Substitutions in an antibody Fv against a bacterial UPF0033 domain-containing protein

The starting design was an antibody Fv modelled against a bacterial UPF0033 domain-containing protein, with both chains touching the target. Structures and outcomes alike were computed, so a prediction rather than an assay decided each comparison.

Target sequence: MNTVLDKDVLEESERKFRAQEVDKELNLKGKVCPYTFIESMLALEDMEIGDVLRVIVDYPPAVCDVPKSLKNEGYEILDVRPVNETDWAILVKNTEFK

Starting design: VH: EVKLHQSGAELVNPGASVKISCKAPGYTSIVNLFEWVKQRPGHGLEWIGEIAESLNYINYNEKFKDKATFTADTSSNTAYMQLSSLTSDDSAVYYCAKDSFDYWGQGTTVTVSS VL: DIELTQSPSSMYASLGERVTITCKASQDIEGSINWFQQKPGKSPKTLIYHAKFLQDGVPSRFSGSGSGQDYSLIISSLEFEDMGIYYCLQQGKYSSTFGGGTKLELK

Structure prediction before any mutation:
């Protein structure tokens, strides 16, 4: 059974999302695993170390899978949050490759 | 490596309920996903579902939607699974896992008496 | 729900042998599959995620391959500590499904 977000929780999350400072945004709505993870890695490889990538997904399993997979590859996950009722933002810092 | 600490074995009567805890001492993650898995003696693994309370996200396997209820206490980094209306088919080892199966608990044996 | 058919259900193999365990999905799962090892009396352990990516700390003799509906876990040279039961898991939007398991025993 999936839970629908509280209006107040969503409004707070949207506010925090708008306040995020990012170097690149990657829109992966419509993509599924593992492509959400793979495309995120490709974007990070094309960025400078220390840059911040924001990834937008609308595929629920990606919300947990992408952060876990990027962390396993040595990237730092800064934030994961709902953006609206259907979309999530994943904020990742491009760290030195292991 | 982090190990999840699960509550101890349970011996319970048919029709009762049981609540299993799963604590991840010293570790939180931004997603903080907990997963639950069932393994009956001599049988394989069954995915029960998962919860990421910080994201207000719970997902149950349809087979278990009327059997299992997930909760979590973010302040103690502890997840819970309650199993209700127990029958002999519910006798199993129950595992918790964390962050897409990066870490596993030691398992909690539930035995439903006849 | 997606069904996973794992083959074989059990097998014997010799030290140093190449071992292949397969997992077939009832529909295209686009690489959304993990592999696990469970030794007797122990919790499962993740080996492979996203069909082919090796979990940190897992020996390089383990690998995964496949696409579409057909996936494999490969042990390039079997070692004594590799005995146990292997499971595949398909990660789905509404539910995740384990395969039936493959018991790997020393010949």
């Amino acid at each position: 059974m999936n839970t629908v977000l509280d209006k107040d929780v969503l409004e707070e999350s949207e506010r925090k999302f708008r306040a995020q400072e990012v170097d690149k945004e990657l829109n992966l709505k419509g993509k599924v695993c593992p492509y959400t993870f793979i495309e995120s890695m490709l974007a990070l490889e094309d960025m400078e170390i220390g840059d911040v990538l924001r990834v937008i997904v609308d595929y629920p399993p990606a919300v947990c899978d992408v952060p876990k997979s990027l962390k396993n590859e040595g990237y730092e996950i800064l934030d994961v949050r709902p953006v609206n009722e259907t979309d999530w933002a994943i904020l990742v810092k491009n760290t030195e490759f292991k | 490596e982090v190990k999840l600490h699960q509550s101890g074995a349970e011996l319970v009567n048919p029709g009762a309920s049981v609540k299993i805890s799963c604590k991840a001492p010293g570790y939180t993650s931004i997603v903080n996903l907990f997963e639950w898995v069932k393994q009956r003696p001599g049988h394989g693994l069954e995915w029960i579902g998962e919860i990421a309370e910080s994201l207000n996200y719970i997902n149950y396997n349809e087979k278990f939607k009327d059997k299992a209820t997930f909760t979590a206490d973010t302040s103690s980094n502890t997840a819970y699974m309650q199993l209700s209306s127990l029958t002999s088919d519910d006798s199993a080892v129950y595992y918790c896992a964390k962050d897409s199966f990066d870490y596993w608990g030691q398992g909690t044996t539930v035995t439903v008496s006849s | 729900d997606i069904e996973l058919t794992q083959s074989p259900s059990s097998m014997y193999a010799s030290l140093g042998e190449r071992v292949t365990i397969t997992c077939k999905a009832s529909q295209d799962i686009e690489g959304s599959i993990n592999w696990f090892q469970q030794k007797p009396g122990k919790s499962p352990k993740t080996l492979i995620y996203h069909a082919k990516f090796l979990q940190d700390g897992v020996p390089s003799r383990f690998s995964g391959s496949g696409s579409g509906q057909d996936y494999s876990l490969i042990i390039s040279s079997l070692e004594f500590e590799d005995m146990g039961i292997y499971y595949c898991l398909q990660q789905g939007k509404y539910s995740s499904t384990f395969g039936g398991g493959t018991k790997l025993e020393l010949k």

Numbering is sequential along each chain. H: and L: mark the binder's heavy and light chains, and unprefixed residues belong to the target.

In CDR-H1, H:I30 lay against I77, D79 and V80, while H:V31 and H:L33 met C64. CDR-H2 reached V80 through H:L55, and V4 and L5 through H:N56. In CDR-H3, H:S100 and H:D102 touched K68, the latter forming a salt bridge. L:H50 and L:F53 rested on F37, and L:H50 hydrogen-bonded to D65 and S69. L:E30 met Y35, L:Y49 met N72, and L:K93 met Y59. Each candidate was made from, and compared with, the best design so far, called the incumbent.

The H:I30E variant's predicted binding outperformed that of the starting design. The glutamate gave up the isoleucine's contacts with I77, D79 and V80 and found no steady partner. Nearby, H:V31 traded P67 for V63 and H:L55 traded V80 for V63 and W88, while L:E30 left Y35. The benefit may have come from this hydrophobic repacking. The substitution was carried forward.

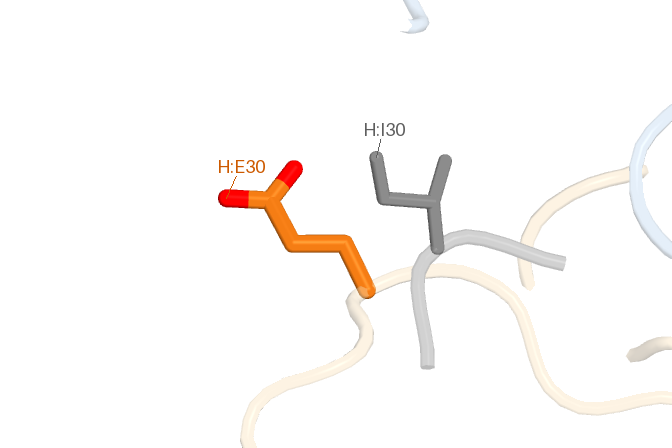
H:I30E, with the old binder laid onto the new pose, the old side chain gray and the new one orange; target residues, blue in close-ups, are too distant to be drawn here. Throughout, dashed lines are the polar contacts of just the one model drawn; the discussion ignores those that don't recur across predictions.

The sequence containing H:E50Y was predicted to bind far more loosely than the incumbent. This CDR-H2 glutamate had only grazed P61, yet with tyrosine the complex could not be placed reliably. A bulky ring may not have fitted there.

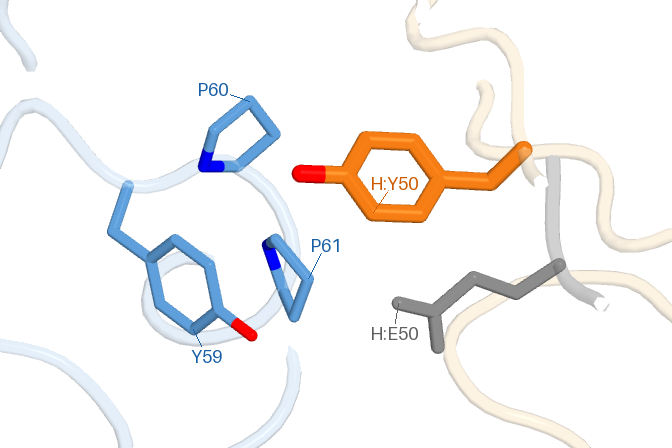
H:E50Y with target residues Y59, P60 and P61.

H:D102Y yielded a binder expected to grip the target far less firmly. The aspartate had lain against helix residue K68 and paired with its positive charge. Tyrosine cannot form that salt bridge, a plausible reason for the drop, although the candidate gave no dependable pose to inspect.

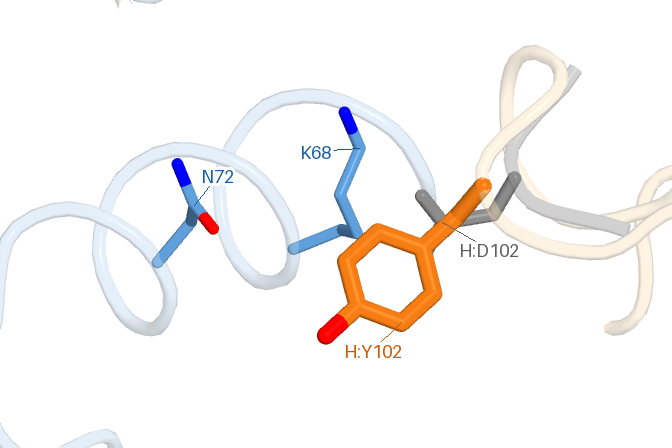
H:D102Y with target residues K68 and N72.

The L:K93M variant's modelled binding underperformed the incumbent's. The CDR-L3 lysine had lightly touched loop residues V32 and Y59, whereas methionine settled against Y35 and the pose shifted. L:E30 and L:Y49 gained contacts, but H:L55 left V63 and L:H50 lost its hydrogen bond to D65. The new packing apparently did not repay those losses.

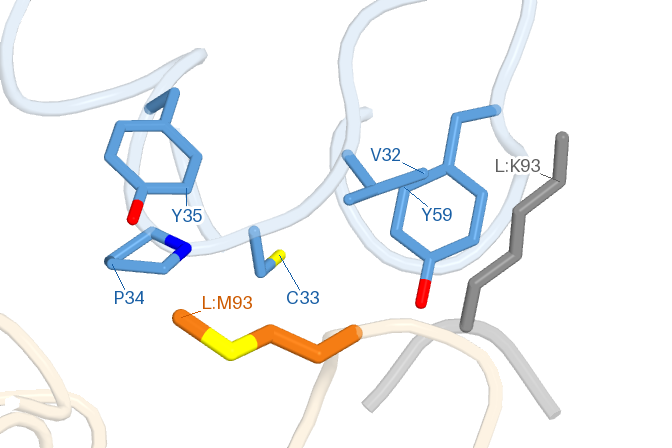
L:K93M with target residues V32, C33, P34, Y35 and Y59.

The sequence containing H:S54D bound with about the same computed tightness. The CDR-H2 serine had brushed T3, and aspartate made no lasting contact, although H:D99 picked up C64 elsewhere. A negative charge seemed tolerable at this edge of the interface, and the incumbent stayed.

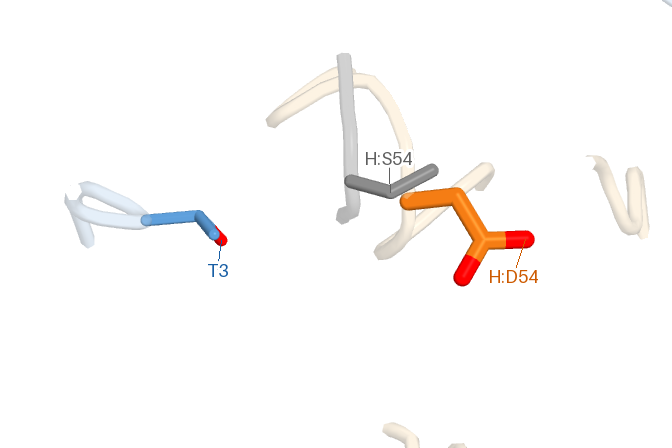
H:S54D with target residue T3.

H:E50Q gave a binder predicted to grip about as firmly as the incumbent. Glutamine skimmed P61 just as glutamate had. Because it keeps nearly the same shape without the charge, the negative charge appeared dispensable here. The substitution was not kept.

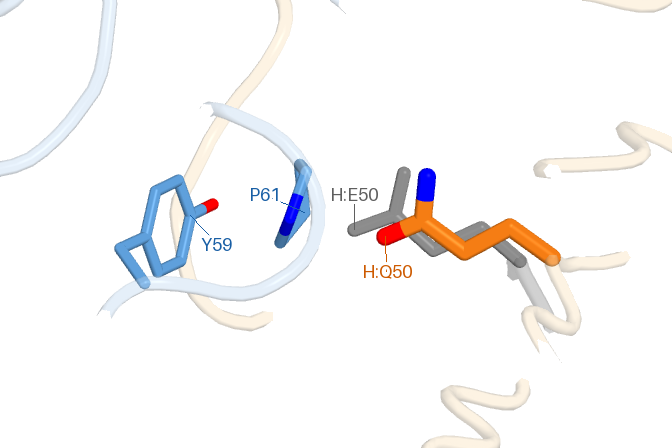
H:E50Q with target residues Y59 and P61.

The H:S54A variant surpassed the incumbent in predicted binding. Alanine, which lacks the serine hydroxyl, kept the same marginal contact with T3, and nearby H:N56 gained packing against N2. The loop may have sat better against the target's N-terminus, though so small a contact change explained little. This candidate became the incumbent, carrying H:I30E and H:S54A.

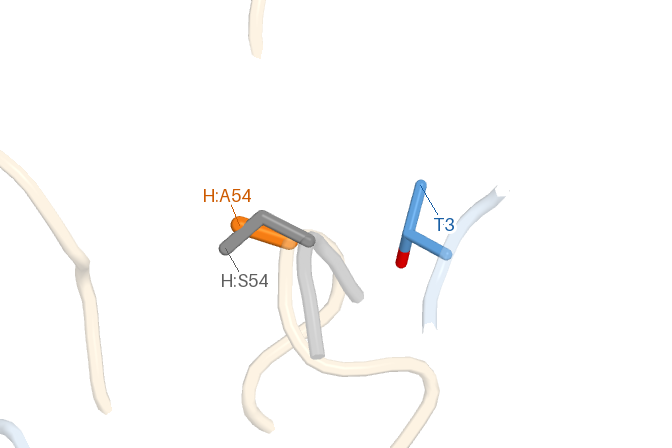
H:S54A with target residue T3.

The sequence containing L:I33L bound with essentially unchanged tightness in the prediction. Neither isoleucine nor leucine at this CDR-L1 position made steady contact with the target, consistent with a conservative swap that left the interface alone. It was not carried forward.

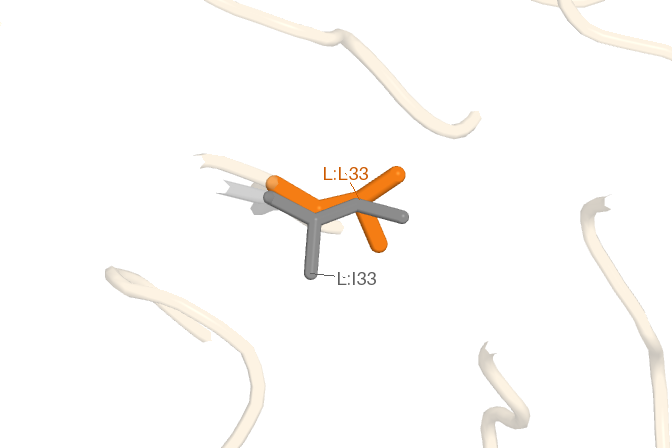
L:I33L, with no target residue near enough to be drawn.

L:H50A produced a binder with a far weaker predicted grip. The CDR-L2 histidine had rested on P34 and F37 while hydrogen-bonding to D65 and S69, all helix residues. Alanine still touched P34 and F37 but lost the hydrogen bonds, and a new contact between H:D99 and C64 did not compensate. This suggested that the polar ring, which can both donate and accept hydrogen bonds, supplied something packing alone could not.

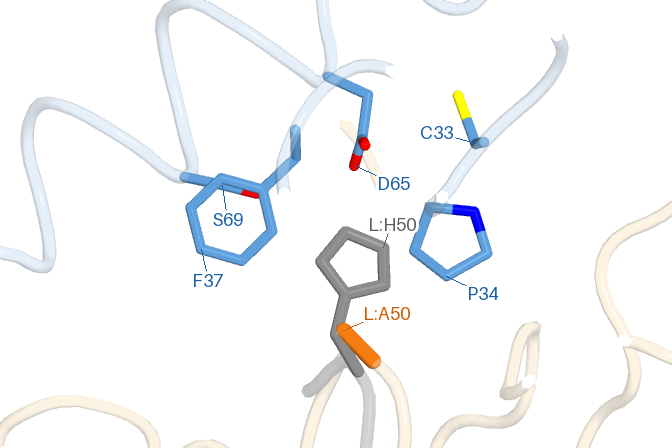
L:H50A with target residues C33, P34, F37, D65 and S69.

The L:K93M variant, now made on the incumbent containing H:S54A, fell far short of it in predicted binding. Here the lysine had packed against V32, whereas methionine only skimmed V32 through Y35, and the pose moved again. H:L55 lost V63, and L:Y49 lost F37 and a hydrogen bond to the S69 backbone. Gains elsewhere, including a salt bridge from H:D102 to K68 that this incumbent lacked, did not offset them. On both backgrounds, methionine seemed to pull the binder away from useful contacts.

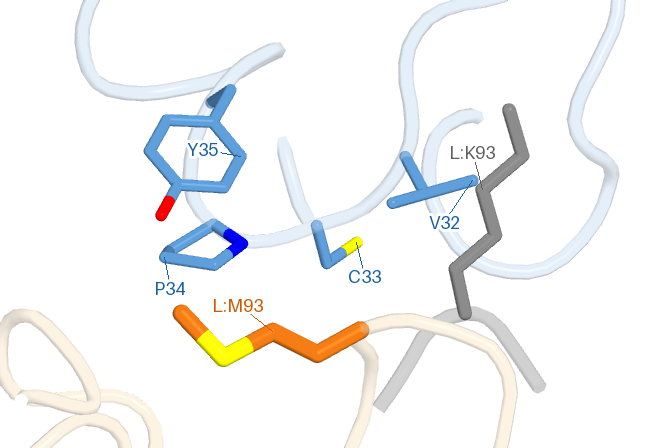
L:K93M with target residues V32 through Y35, the old binder laid onto the new pose.

The sequence containing L:D56F was predicted to bind about as tightly as the incumbent, which stayed. This CDR-L2 position hydrogen-bonded to N72 through its backbone both before and after, probably explaining why such a different side chain mattered so little. H:N56 lost its contact with N2 at no evident cost.

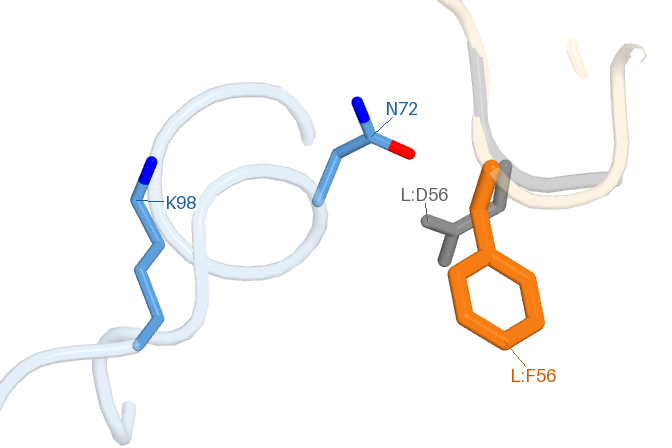
L:D56F with target residues N72 and K98.

H:N56I yielded a binder computed to grip less firmly. Asparagine had touched N2, while isoleucine found a hydrophobic patch of L5, V9, L10 and P82. The pose shifted, and H:E30 gained a salt bridge to K71 and packing against I77 and V80. However, H:V31 lost W88, H:L33 lost P61 and H:L55 lost P60. The surface left behind appeared to be worth more than the one gained.

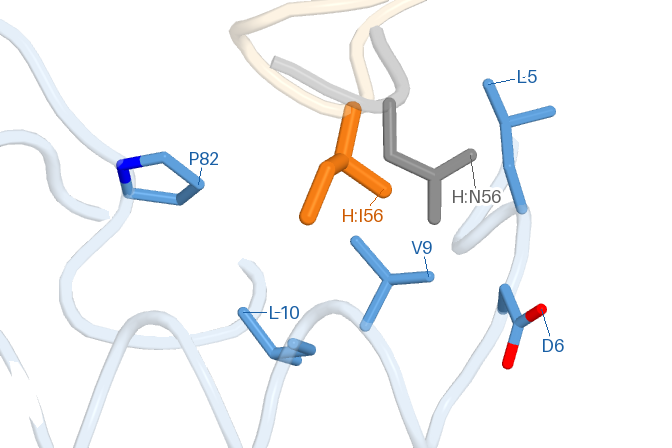
H:N56I with target residues L5, D6, V9, L10 and P82, the old binder laid onto the new pose.

The L:F53Y variant's predicted binding paralleled the incumbent's. The CDR-L2 phenylalanine had lain against F37, I38, M41 and E73, and tyrosine retained only F37 and E73. An aromatic ring beside those residues may have been sufficient, with no net benefit from the hydroxyl. Phenylalanine stayed.

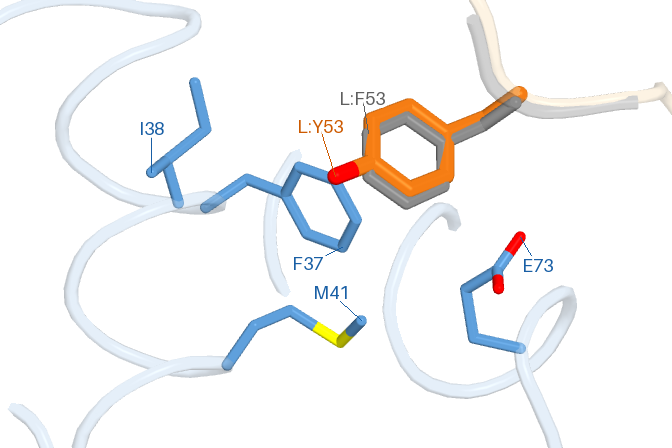
L:F53Y with target residues F37, I38, M41 and E73.

The sequence containing H:E50R bound far more loosely in the prediction. The glutamate had made only glancing contact with P61, and arginine left no trustworthy pose. Since glutamine was tolerated while tyrosine and arginine were not, limited room was the simplest inference, although the positive charge may also have contributed.

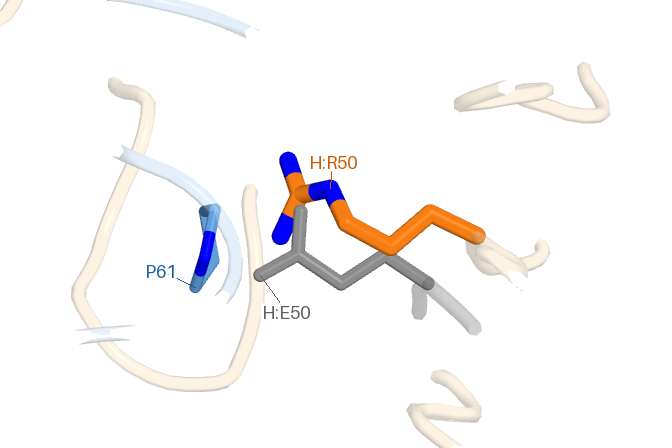
H:E50R with target residue P61.

L:S32A gave a binder expected to hold the target about as firmly as before. Serine and alanine at this CDR-L1 position both sat against P34, so the hydroxyl appeared unnecessary beside the nonpolar proline ring. The incumbent was retained.

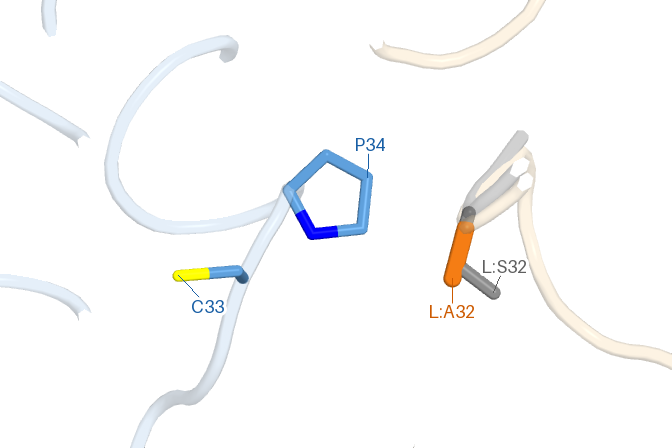
L:S32A with target residues C33 and P34.

The L:H50I variant's modelled binding underperformed the incumbent's by a wide margin. Histidine had combined packing against P34 and F37 with hydrogen bonds to D65 and S69, whereas isoleucine gave no reliable placement. Like alanine, it cannot make those bonds, and its branched shape may also have fitted poorly where a flat ring had been.

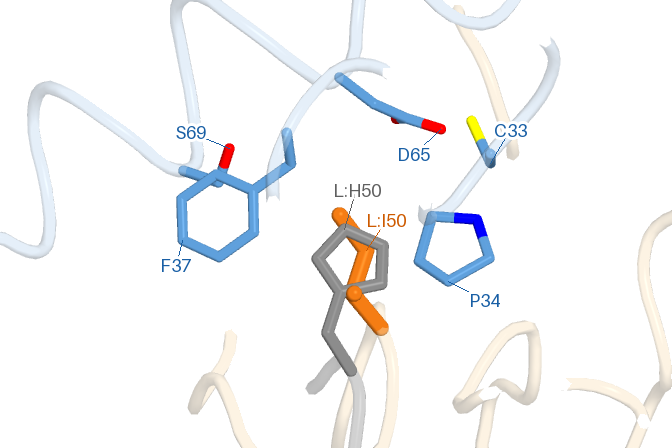
L:H50I with target residues C33, P34, F37, D65 and S69.

The sequence containing H:S100M was predicted to bind more tightly. In the incumbent, this CDR-H3 serine hydrogen-bonded to D65. Methionine exchanged that bond for packing against D65 and K68, while H:D102 regained its salt bridge to K68 and L:H50 gained packing against D65. The long, flexible side chain may have covered the nonpolar stem of K68 and steadied the neighbouring polar contacts. The substitution was kept.

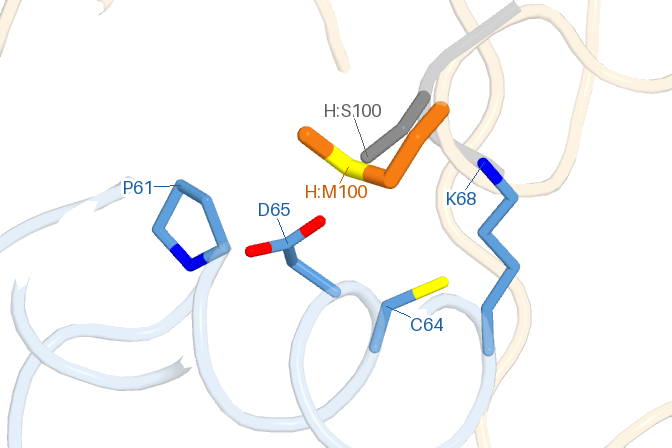
H:S100M with target residues P61, C64, D65 and K68.

The best design overall combined H:I30E, H:S54A and H:S100M with the original light chain. Its predicted binding was far better than the starting design's, and its interface was modelled with moderate confidence.

Final design: VH: EVKLHQSGAELVNPGASVKISCKAPGYTSEVNLFEWVKQRPGHGLEWIGEIAEALNYINYNEKFKDKATFTADTSSNTAYMQLSSLTSDDSAVYYCAKDMFDYWGQGTTVTVSS VL: DIELTQSPSSMYASLGERVTITCKASQDIEGSINWFQQKPGKSPKTLIYHAKFLQDGVPSRFSGSGSGQDYSLIISSLEFEDMGIYYCLQQGKYSSTFGGGTKLELK

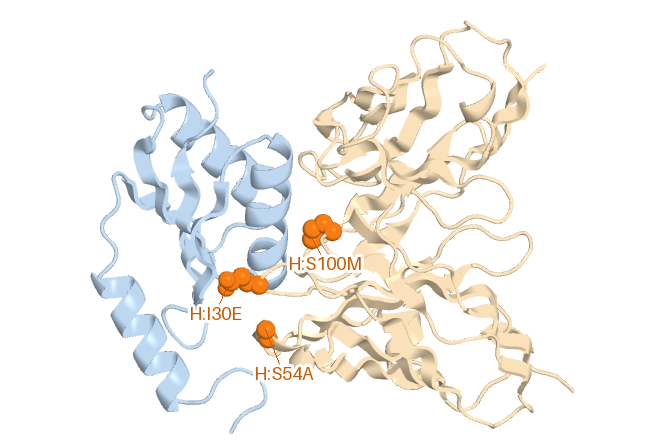
The whole final complex, with the target pale blue, the binder pale orange, and the side chains changed by H:I30E, H:S54A and H:S100M as orange spheres.

Taken together, the predictions favored a binder that met this largely helical site with specific polar partners supported by hydrophobic packing. They favored histidine at L:H50 to lie against P34 and F37 and hydrogen-bond to D65, an acidic side chain at H:D102 to pair with K68, and a long nonpolar one at H:M100 across D65 and K68. An aromatic ring at L:F53 suited F37 and E73. L:Y49, L:Q55 and the backbones of L:L54 and L:D56 added hydrogen bonds around K68, N72 and E73, while H:V31, H:L33, H:L55 and H:Y57 covered the nonpolar surface of P60, P61, V63, C64 and W88. Apart from L:D56, these last two groups were never substituted, so their roles were inferred from the models.

At the margins, the predictions preferred glutamate over isoleucine at H:E30 and a small alanine at H:A54. They argued against large side chains at H:E50, aliphatic replacements for L:H50, and tyrosine in place of H:D102. They also disfavored hydrophobic substitutions at H:N56 and L:K93, which found new contacts but shifted the binder away from ones it already had.